# Substitutions at the interface of a minibinder and a DNA-deoxyinosine glycosylase

The target was a DNA-deoxyinosine glycosylase from Reinekea, possibly a single domain of the protein. Its site consisted mostly of loops, with a few helical residues alongside.

Target sequence: MSDLIQSFSVASGKAPTTLILGSIPGVASLEASQYYAHPRNAFWPIVCAYYGIDINQDYNVRLEQLNQNGVALWDVLKNAERKGSLDSAIKKHSIIANPIDQWLATQERVKKILLNGGTAKKEFMRHFASYIKNRDIDVIACPSTSPAYAAMRFEEKQQRWHAALSKC

Starting binder, 81 residues: SRLRRRMTKMTVPEVSALARRKIRELRRTKDEAVKEALRSIFAYLEVYLLKAKKDGSMPDATVDRHWDEVYEIIGEFTKAL

Here is the predicted structure of the unmutated complex.
């Protein structure tokens, strides 16, 4: 339906230690104005289990509790053209990245970046590899939480995400 | 588009069957137009099911069954790329 997508602003508490980056929001997330709102997305089940957050709470309460655990949410892409939610439908010529380097420069306590899925990984490295090269920040690729990534079972996704979240 | 107008006259199972036929065609031809048609079908199904859940026009169990099938088909599409 919509061809031009604008992602959300970064969702963070005062002093994040971890930044989680997706590629750009899907249809459900855009309609709800919420990160990872698709009912089949594994993100909230995984992070709520890790931090002991009650998943049945309203989104704003879940997000606040996640932020209180030092986790900030954002996406690599600020703008892109796409029909639907599949990353393979993103039109490469339309991509504008978020100013993640500028934000990171203000966030001295961020020591870890988790990249949610292959597109987030590819686009992050394309735009920010030079920036991240000289910084003491651990960049970890995580399996996509999107329901479109069905090849990996939930339990394995959870194990990999929990390992990434626990890494110091 | 002509494909979108056609789909508005179809049930979810009928649109899913169309997607499966398009995947068989994609495996044979690797035609970019077939890929684009499949992307449009998946976008249509996603919007349809989200709306059906939101407005309560379809029981939750039925919506879940359709999501299971849609993501199975998307997996087959990914393998065919």
């Amino acid at each position: 339906m919509s061809d031009l997508i604008q992602s959300f602003s970064v969702a963070s508490g005062k002093a994040p230690t971890t930044l989680i980056l997706g590629s750009i929001p899907g249809v459900a997330s855009l309609e709800a104005s919420q990160y990872y709102a698709h009912p089949r997305n594994a993100f909230w089940p995984i992070v709520c289990a890790y931090y002991g957050i009650d998943i049945n709470q309203d989104y704003n309460v879940r997000l606040e509790q996640l932020n209180q655990n030092g986790v900030a949410l954002w996406d690599v892409l600020k703008n892109a053209e796409r029909k639907g939610s599949l990353d393979s439908a993103i039109k490469k010529h339309s991509i504008i990245a978020n100013p993640i380097d500028q934000w990171l420069a203000t966030q001295e306590r961020v020591k870890k970046i988790l990249l949610n899925g292959g597109t987030a990984k590819k686009e992050f490295m394309r735009h920010f590899a030079s920036y991240i090269k000289n910084r003491d920040i651990d960049v970890i690729a995580c399996p996509s939480t999107s329901p479109a990534y069905a090849a990996m079972r939930f339990e394995e996704k959870q194990q990999r995400w929990h390992a990434a979240l626990s890494k110091c | 588009s002509r494909l979108r107008r056609r789909m508005t006259k179809m049930t979810v199972p009928e649109v899913s069957a169309l997607a499966r036929r398009k995947i068989r065609e994609l495996r044979r031809t690797k035609d970019e137009a077939v890929k684009e048609a499949l992307r449009s079908i998946f976008a249509y199904l996603e919007v349809y099911l989200l709306k059906a859940k939101k407005d309560g026009s379809m029981p939750d169990a039925t919506v879940d069954r359709h999501w299971d099938e849609v993501y199975e088909i998307i997996g087959e599409f990914t393998k065919a790329l």

The binder's helix 3 faced target Val27, Ala28 and the stretch from Lys83 to Ala89, while helix 4 met His38, Arg40, Leu86, Pro147 and Ala148. All structures and outcomes below came from computational prediction, and none was measured in a laboratory. Each trial placed substitutions in the parent, the best binder up to that point, and was compared with it.

## 1. F42P/E46D/D68N

In the starting binder, Phe42 rested against target Leu86, Glu46 touched Val27 and hydrogen-bonded to Ser85, and Asp68 formed a salt bridge with Arg40. The variant ranked far lower and was discarded.

Pro42 had no consistent partner, Asp46 hydrogen-bonded to target His38 instead, and Asn68 made only a hydrogen bond to Arg40. The binder shifted, gaining some contacts but losing the Asp64 salt bridge to Arg40 and the Ile74 contact with Leu86. Proline may have distorted helix 3, although no single substitution could be blamed.

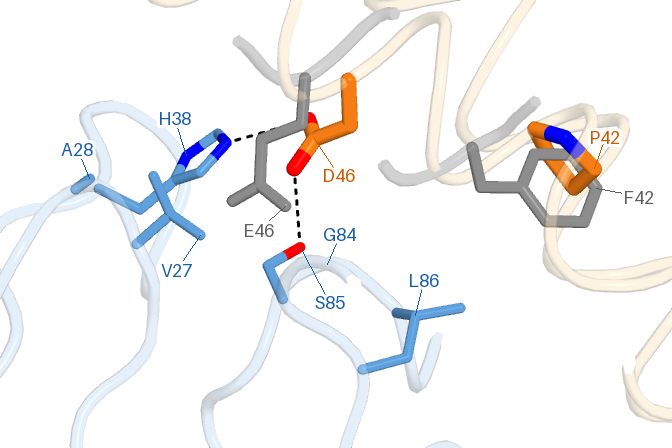
E46D and F42P are shown near target Val27, His38, Ser85 and Leu86, with old side chains gray, new ones orange and target residues blue. The close-ups each come from a single predicted structure, whose polar contacts are dashed; the text follows the consensus of the predictions, so the two can differ.

## 2. R39T/E46F

Binder Arg39 lay against target Ala89, and Glu46 supplied the hydrogen bond to Ser85. Replacing both was predicted to destabilize the complex severely.

The variant could not be placed reliably on the target. Phenylalanine cannot accept that hydrogen bond, and threonine is short and poorly suited to helices, so either might have contributed.

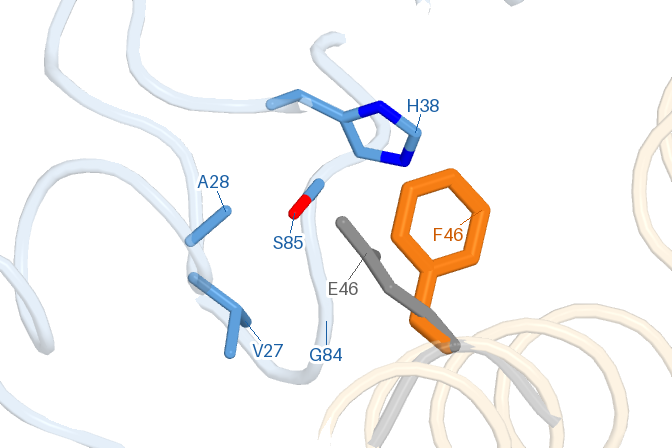
E46F is shown near target Val27, Ala28 and Ser85, with the variant overlaid on the parent's pose.

## 3. R39T/F42L/F77S

Binder Arg39 and Phe42 contacted target Ala89 and Leu86, respectively, while Phe77 grazed Leu86 and Ser88. This combination scored below the parent.

Thr39 touched target Lys83 instead of Ala89, and Leu42 and Ser77 only brushed Leu86. The smaller side chains probably left this hydrophobic residue less well covered.

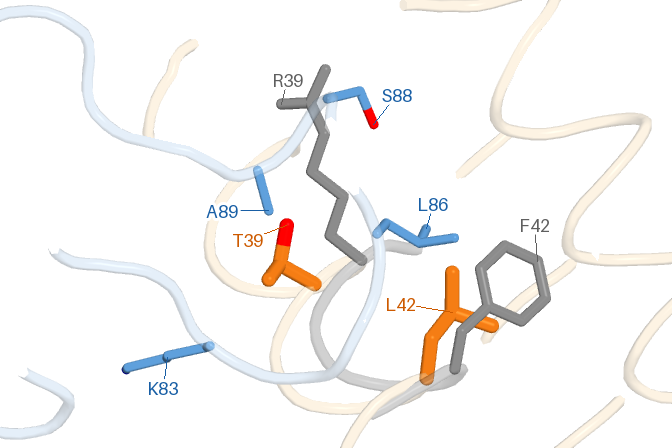
R39T and F42L are shown with target Lys83, Leu86, Ser88 and Ala89.

## 4. F42Y/E46A/L50M

Three successive turns of helix 3 were altered: Phe42 at target Leu86, Glu46 at Val27 and Ser85, and Leu50 at Val27 and Ala28. The result ranked far worse.

Its binding geometry was uncertain. Alanine removed the carboxylate that bonded to Ser85, a plausible cost, but the added hydroxyl of Tyr42 and the flexibility of Met50 were not tested separately.

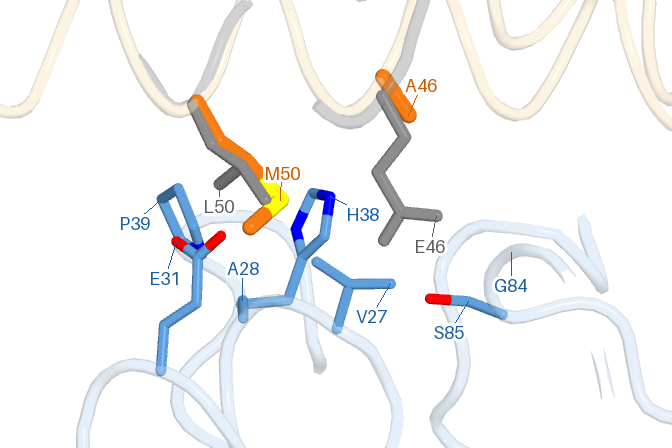
L50M and E46A are shown near target Val27, Ala28, His38 and Ser85, with the variant superimposed on the parent's pose.

## 5. A43Q/Y71W/F77Q

Binder Ala43 touched target Lys83, and Phe77 lay at the margin of Leu86 and Ser88. Tyr71 nestled against His38, Pro147 and Ala148 and hydrogen-bonded to His38. The variant scored far below the parent.

No dependable pose emerged. Tryptophan is bulkier than tyrosine and lacks its hydroxyl, so it may have fitted poorly, though the two glutamines could also have mattered.

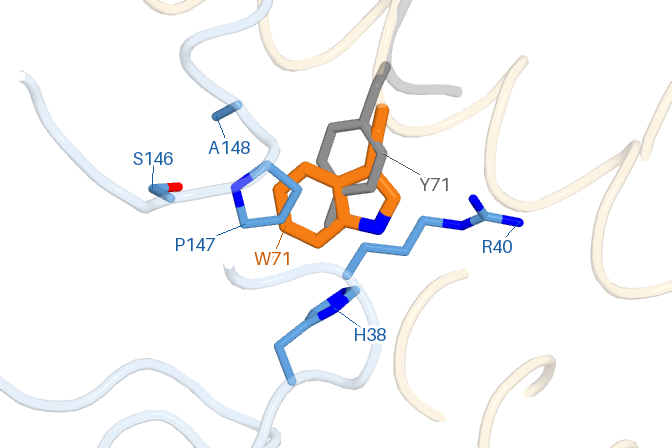
Y71W is shown among target His38, Arg40, Pro147 and Ala148.

## 6. S40D

Binder Ser40, on helix 3, had no persistent contact with the target. With aspartate there, the design ranked about level with the parent, which was retained.

Asp40 lay against target Lys83 and formed a salt bridge with it. The pairing may have gained little because surface charges must give up favorable interactions with water to meet.

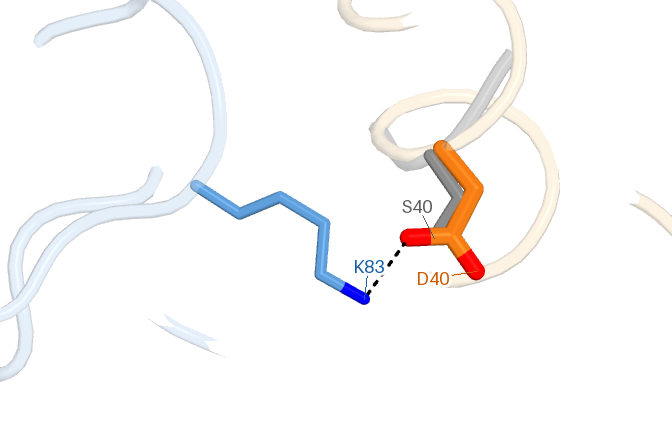
S40D is shown beside target Lys83.

## 7. F42M/A43W/F77D

Binder Phe42 and, marginally, Phe77 contacted target Leu86, while Ala43 sat against Lys83. These substitutions were predicted to destabilize the complex greatly.

The binder's placement was unresolved. Tryptophan may have crowded the Lys83 loop, while Leu86 was offered a flexible chain and a charge in place of two aromatic rings.

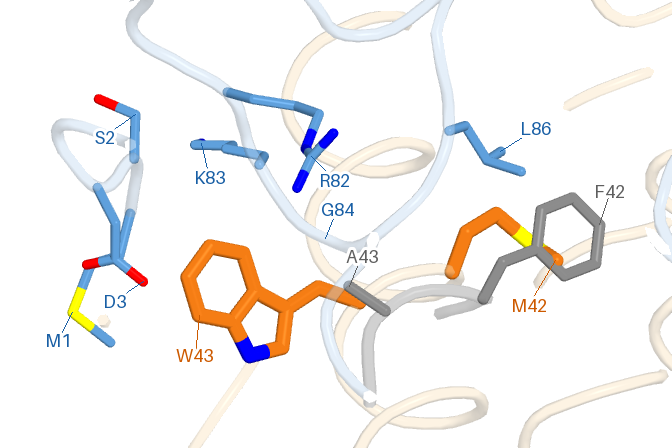
A43W and F42M are shown near target Arg82, Lys83, Gly84 and Leu86.

## 8. A43T/Y71I

Binder Ala43 adjoined target Lys83, and Tyr71 spanned His38, Pro147 and Ala148. The pair of substitutions ranked much lower than the parent.

The prediction gave no trustworthy arrangement. Isoleucine lacks the ring and hydroxyl that engaged His38, and both new residues branch close to the backbone, which could have strained their helices.

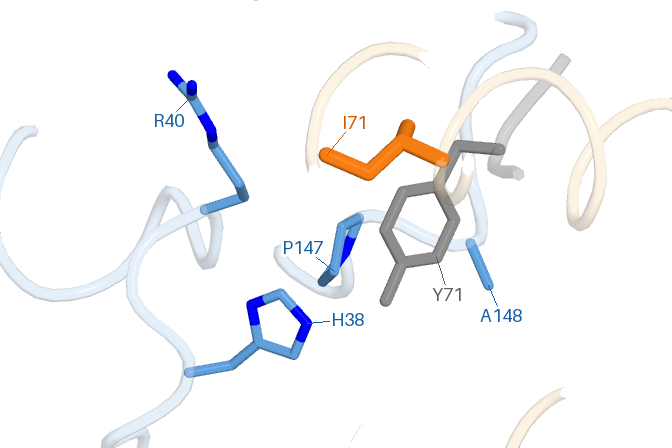
Y71I is shown with target His38, Arg40, Pro147 and Ala148.

## 9. E46D/W67Y

Binder Glu46 reached target Val27 and Ser85, and Trp67 leaned against His38 and Arg40. Although both substitutions were chemically conservative, the variant ranked far worse.

It could not be positioned with confidence. Aspartate, one methylene shorter than glutamate, may have fallen short of Ser85, consistent with the loss of that bond in trial 1. The effect of Tyr67 alone remained unknown.

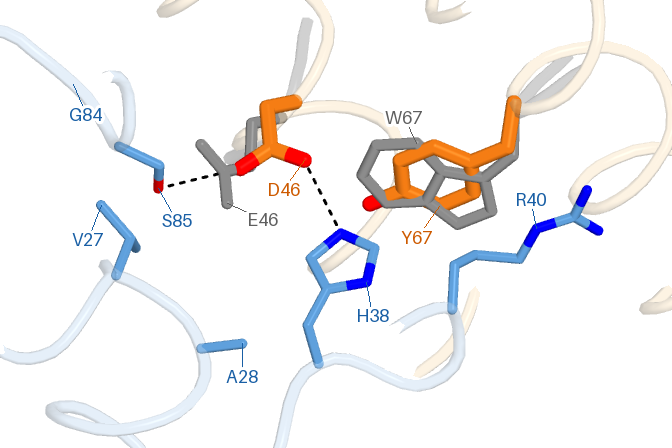
E46D and W67Y are shown near target Val27, His38, Arg40 and Ser85.

## 10. D64E/W67F

On helix 4, Asp64 formed a salt bridge with target Arg40, and Trp67 contacted both Arg40 and His38. The variant scored above the parent and replaced it.

Glu64 preserved the salt bridge, and Phe67 kept both of the tryptophan's partners, so the contacts did not explain the gain. Glutamate's longer reach and greater helix preference, or a better fit of the smaller ring, might have helped.

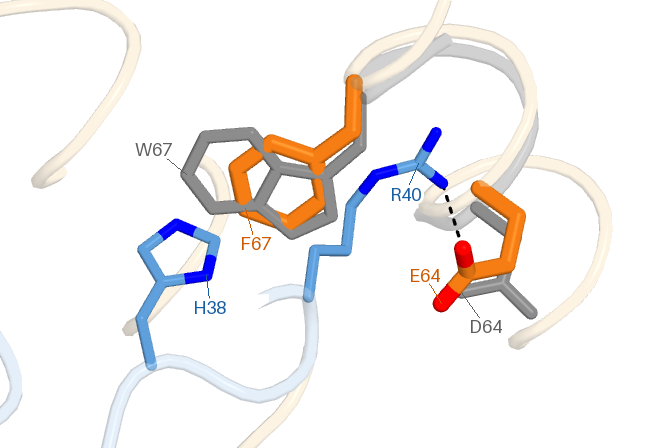
W67F and D64E are shown beside target His38 and Arg40.

## 11. E64N/Y71F

In the new parent, Glu64 paired with target Arg40, and Tyr71 hydrogen-bonded to His38 while contacting Pro147 and Ala148. A large drop followed, with the variant ranking well below that parent.

Asn64 hardly reached Arg40. Phe71 retained the ring's contacts but lost the hydrogen bond. Shape alone thus appeared insufficient here, although the costs of the two missing polar interactions could not be separated.

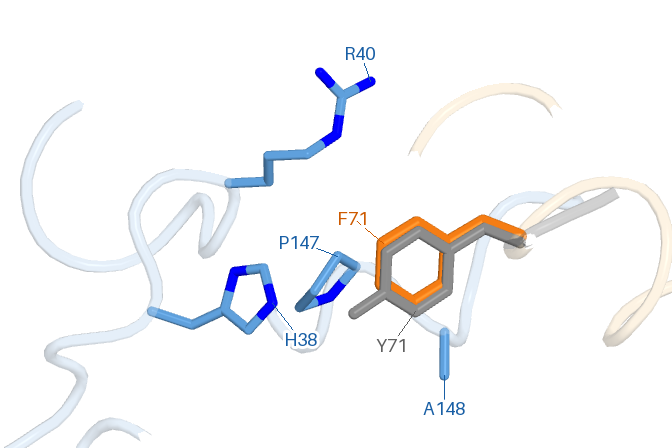
Y71F is shown among target His38, Arg40, Pro147 and Ala148.

## 12. L50K

Binder Leu50 sat against target Ala28, His38 and Pro39 in this parent. Lysine alone was predicted to destabilize the complex sharply.

No reliable pose was obtained. The likely reason was that a charged, flexible side chain suited this largely nonpolar patch poorly.

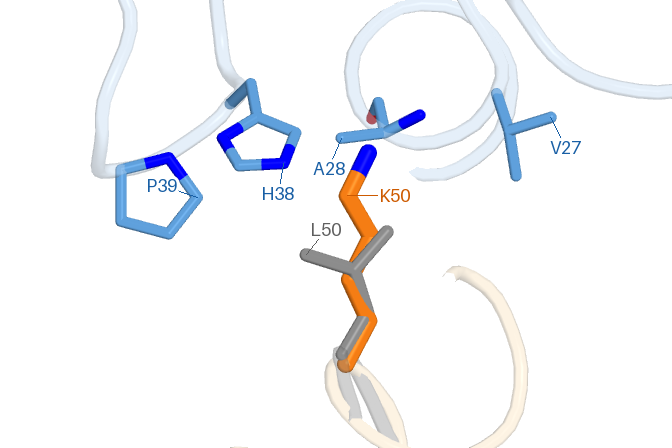
L50K is shown near target Val27, Ala28, His38 and Pro39, with the variant overlaid on the parent's pose.

## 13. R39L

Binder Arg39 touched target Ala89 without forming a salt bridge. The leucine variant ranked higher and became the parent.

Leu39 kept the Ala89 contact. A helix-favoring hydrophobic residue probably matched that methyl group better, and removing a positive charge near target Lys83 may also have helped.

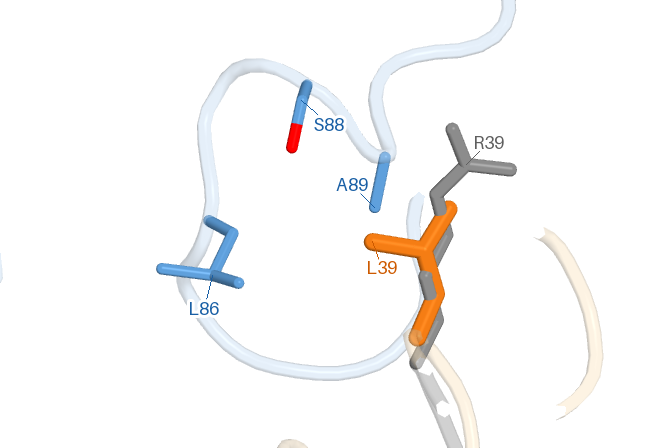
R39L is shown with target Leu86, Ser88 and Ala89.

## 14. S40D

Binder Ser40 now made glancing contact with target Lys83. In this background, aspartate left the ranking essentially unchanged and was not carried forward.

Asp40 again formed a salt bridge with Lys83. As in trial 6, an added ion pair did not by itself improve the prediction.

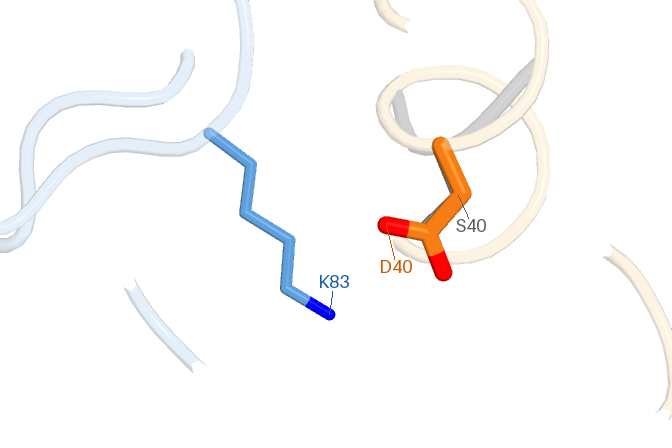
S40D is shown next to target Lys83.

## 15. R4Y/L39F/S40D

Binder Arg4, on helix 1, had no regular target partner, Leu39 contacted target Ala89, and Ser40 skimmed Lys83. Together the substitutions were predicted to stabilize the complex, and all were kept.

Phe39 covered both Ser88 and Ala89, Asp40 lay against Lys83 in a salt bridge, and Tyr4 made no lasting contact. Since S40D alone had been neutral, the broader ring at position 39 was a plausible source of the gain, but it was not isolated.

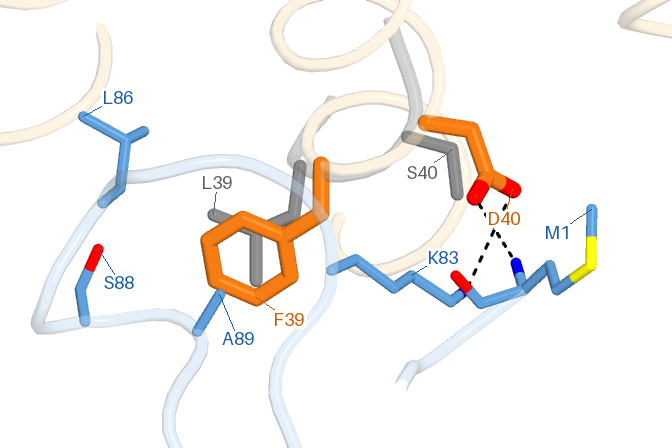
L39F and S40D are shown near target Lys83, Leu86, Ser88 and Ala89.

## Final design and what the predictions favored

The best design came from trial 15 and carried R4Y/R39F/S40D/D64E/W67F relative to the start. It ranked far better than the starting binder, with a confidently predicted interface.

Final sequence: SRLYRRMTKMTVPEVSALARRKIRELRRTKDEAVKEALFDIFAYLEVYLLKAKKDGSMPDATVERHFDEVYEIIGEFTKAL

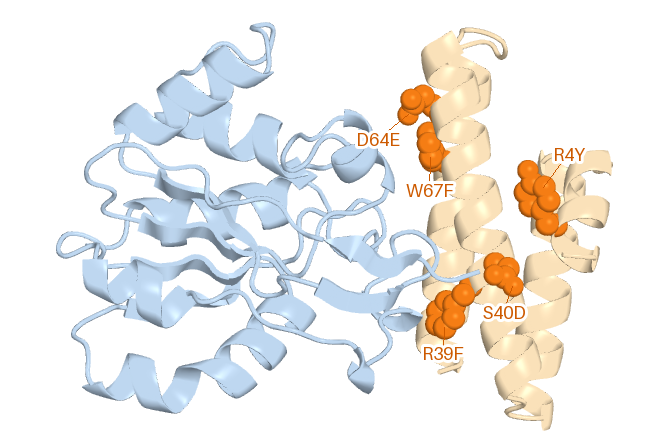
The final complex is shown with the target pale blue, the binder pale orange and side chains that differ from the start as orange spheres.

On helix 3, the predictions favored a sizable hydrophobic residue at position 39 beside target Ala89, glutamate at 46 to reach Ser85, and leucine at 50 against Ala28, His38 and Pro39. Binder Phe42, Ile74 and Phe77 together covered target Leu86. At the edges, Glu36 paired with target Lys83 and Lys91, and Lys53 touched Pro39; neither was varied. Asp40 was tolerated but gave no gain alone.

On helix 4, the favored arrangement met target Arg40 with acids at 64 and 68 and phenylalanine at 67. Tyr71 supplied both a ring for Pro147 and Ala148 and a hydrogen bond to His38.

The clearest thing to avoid was lysine at position 50. The predictions also disfavored every variant that replaced Phe42, Glu46 or Tyr71, enlarged Ala43, made position 77 polar, or neutralized an acid facing Arg40, although each of those changes was tested only alongside others.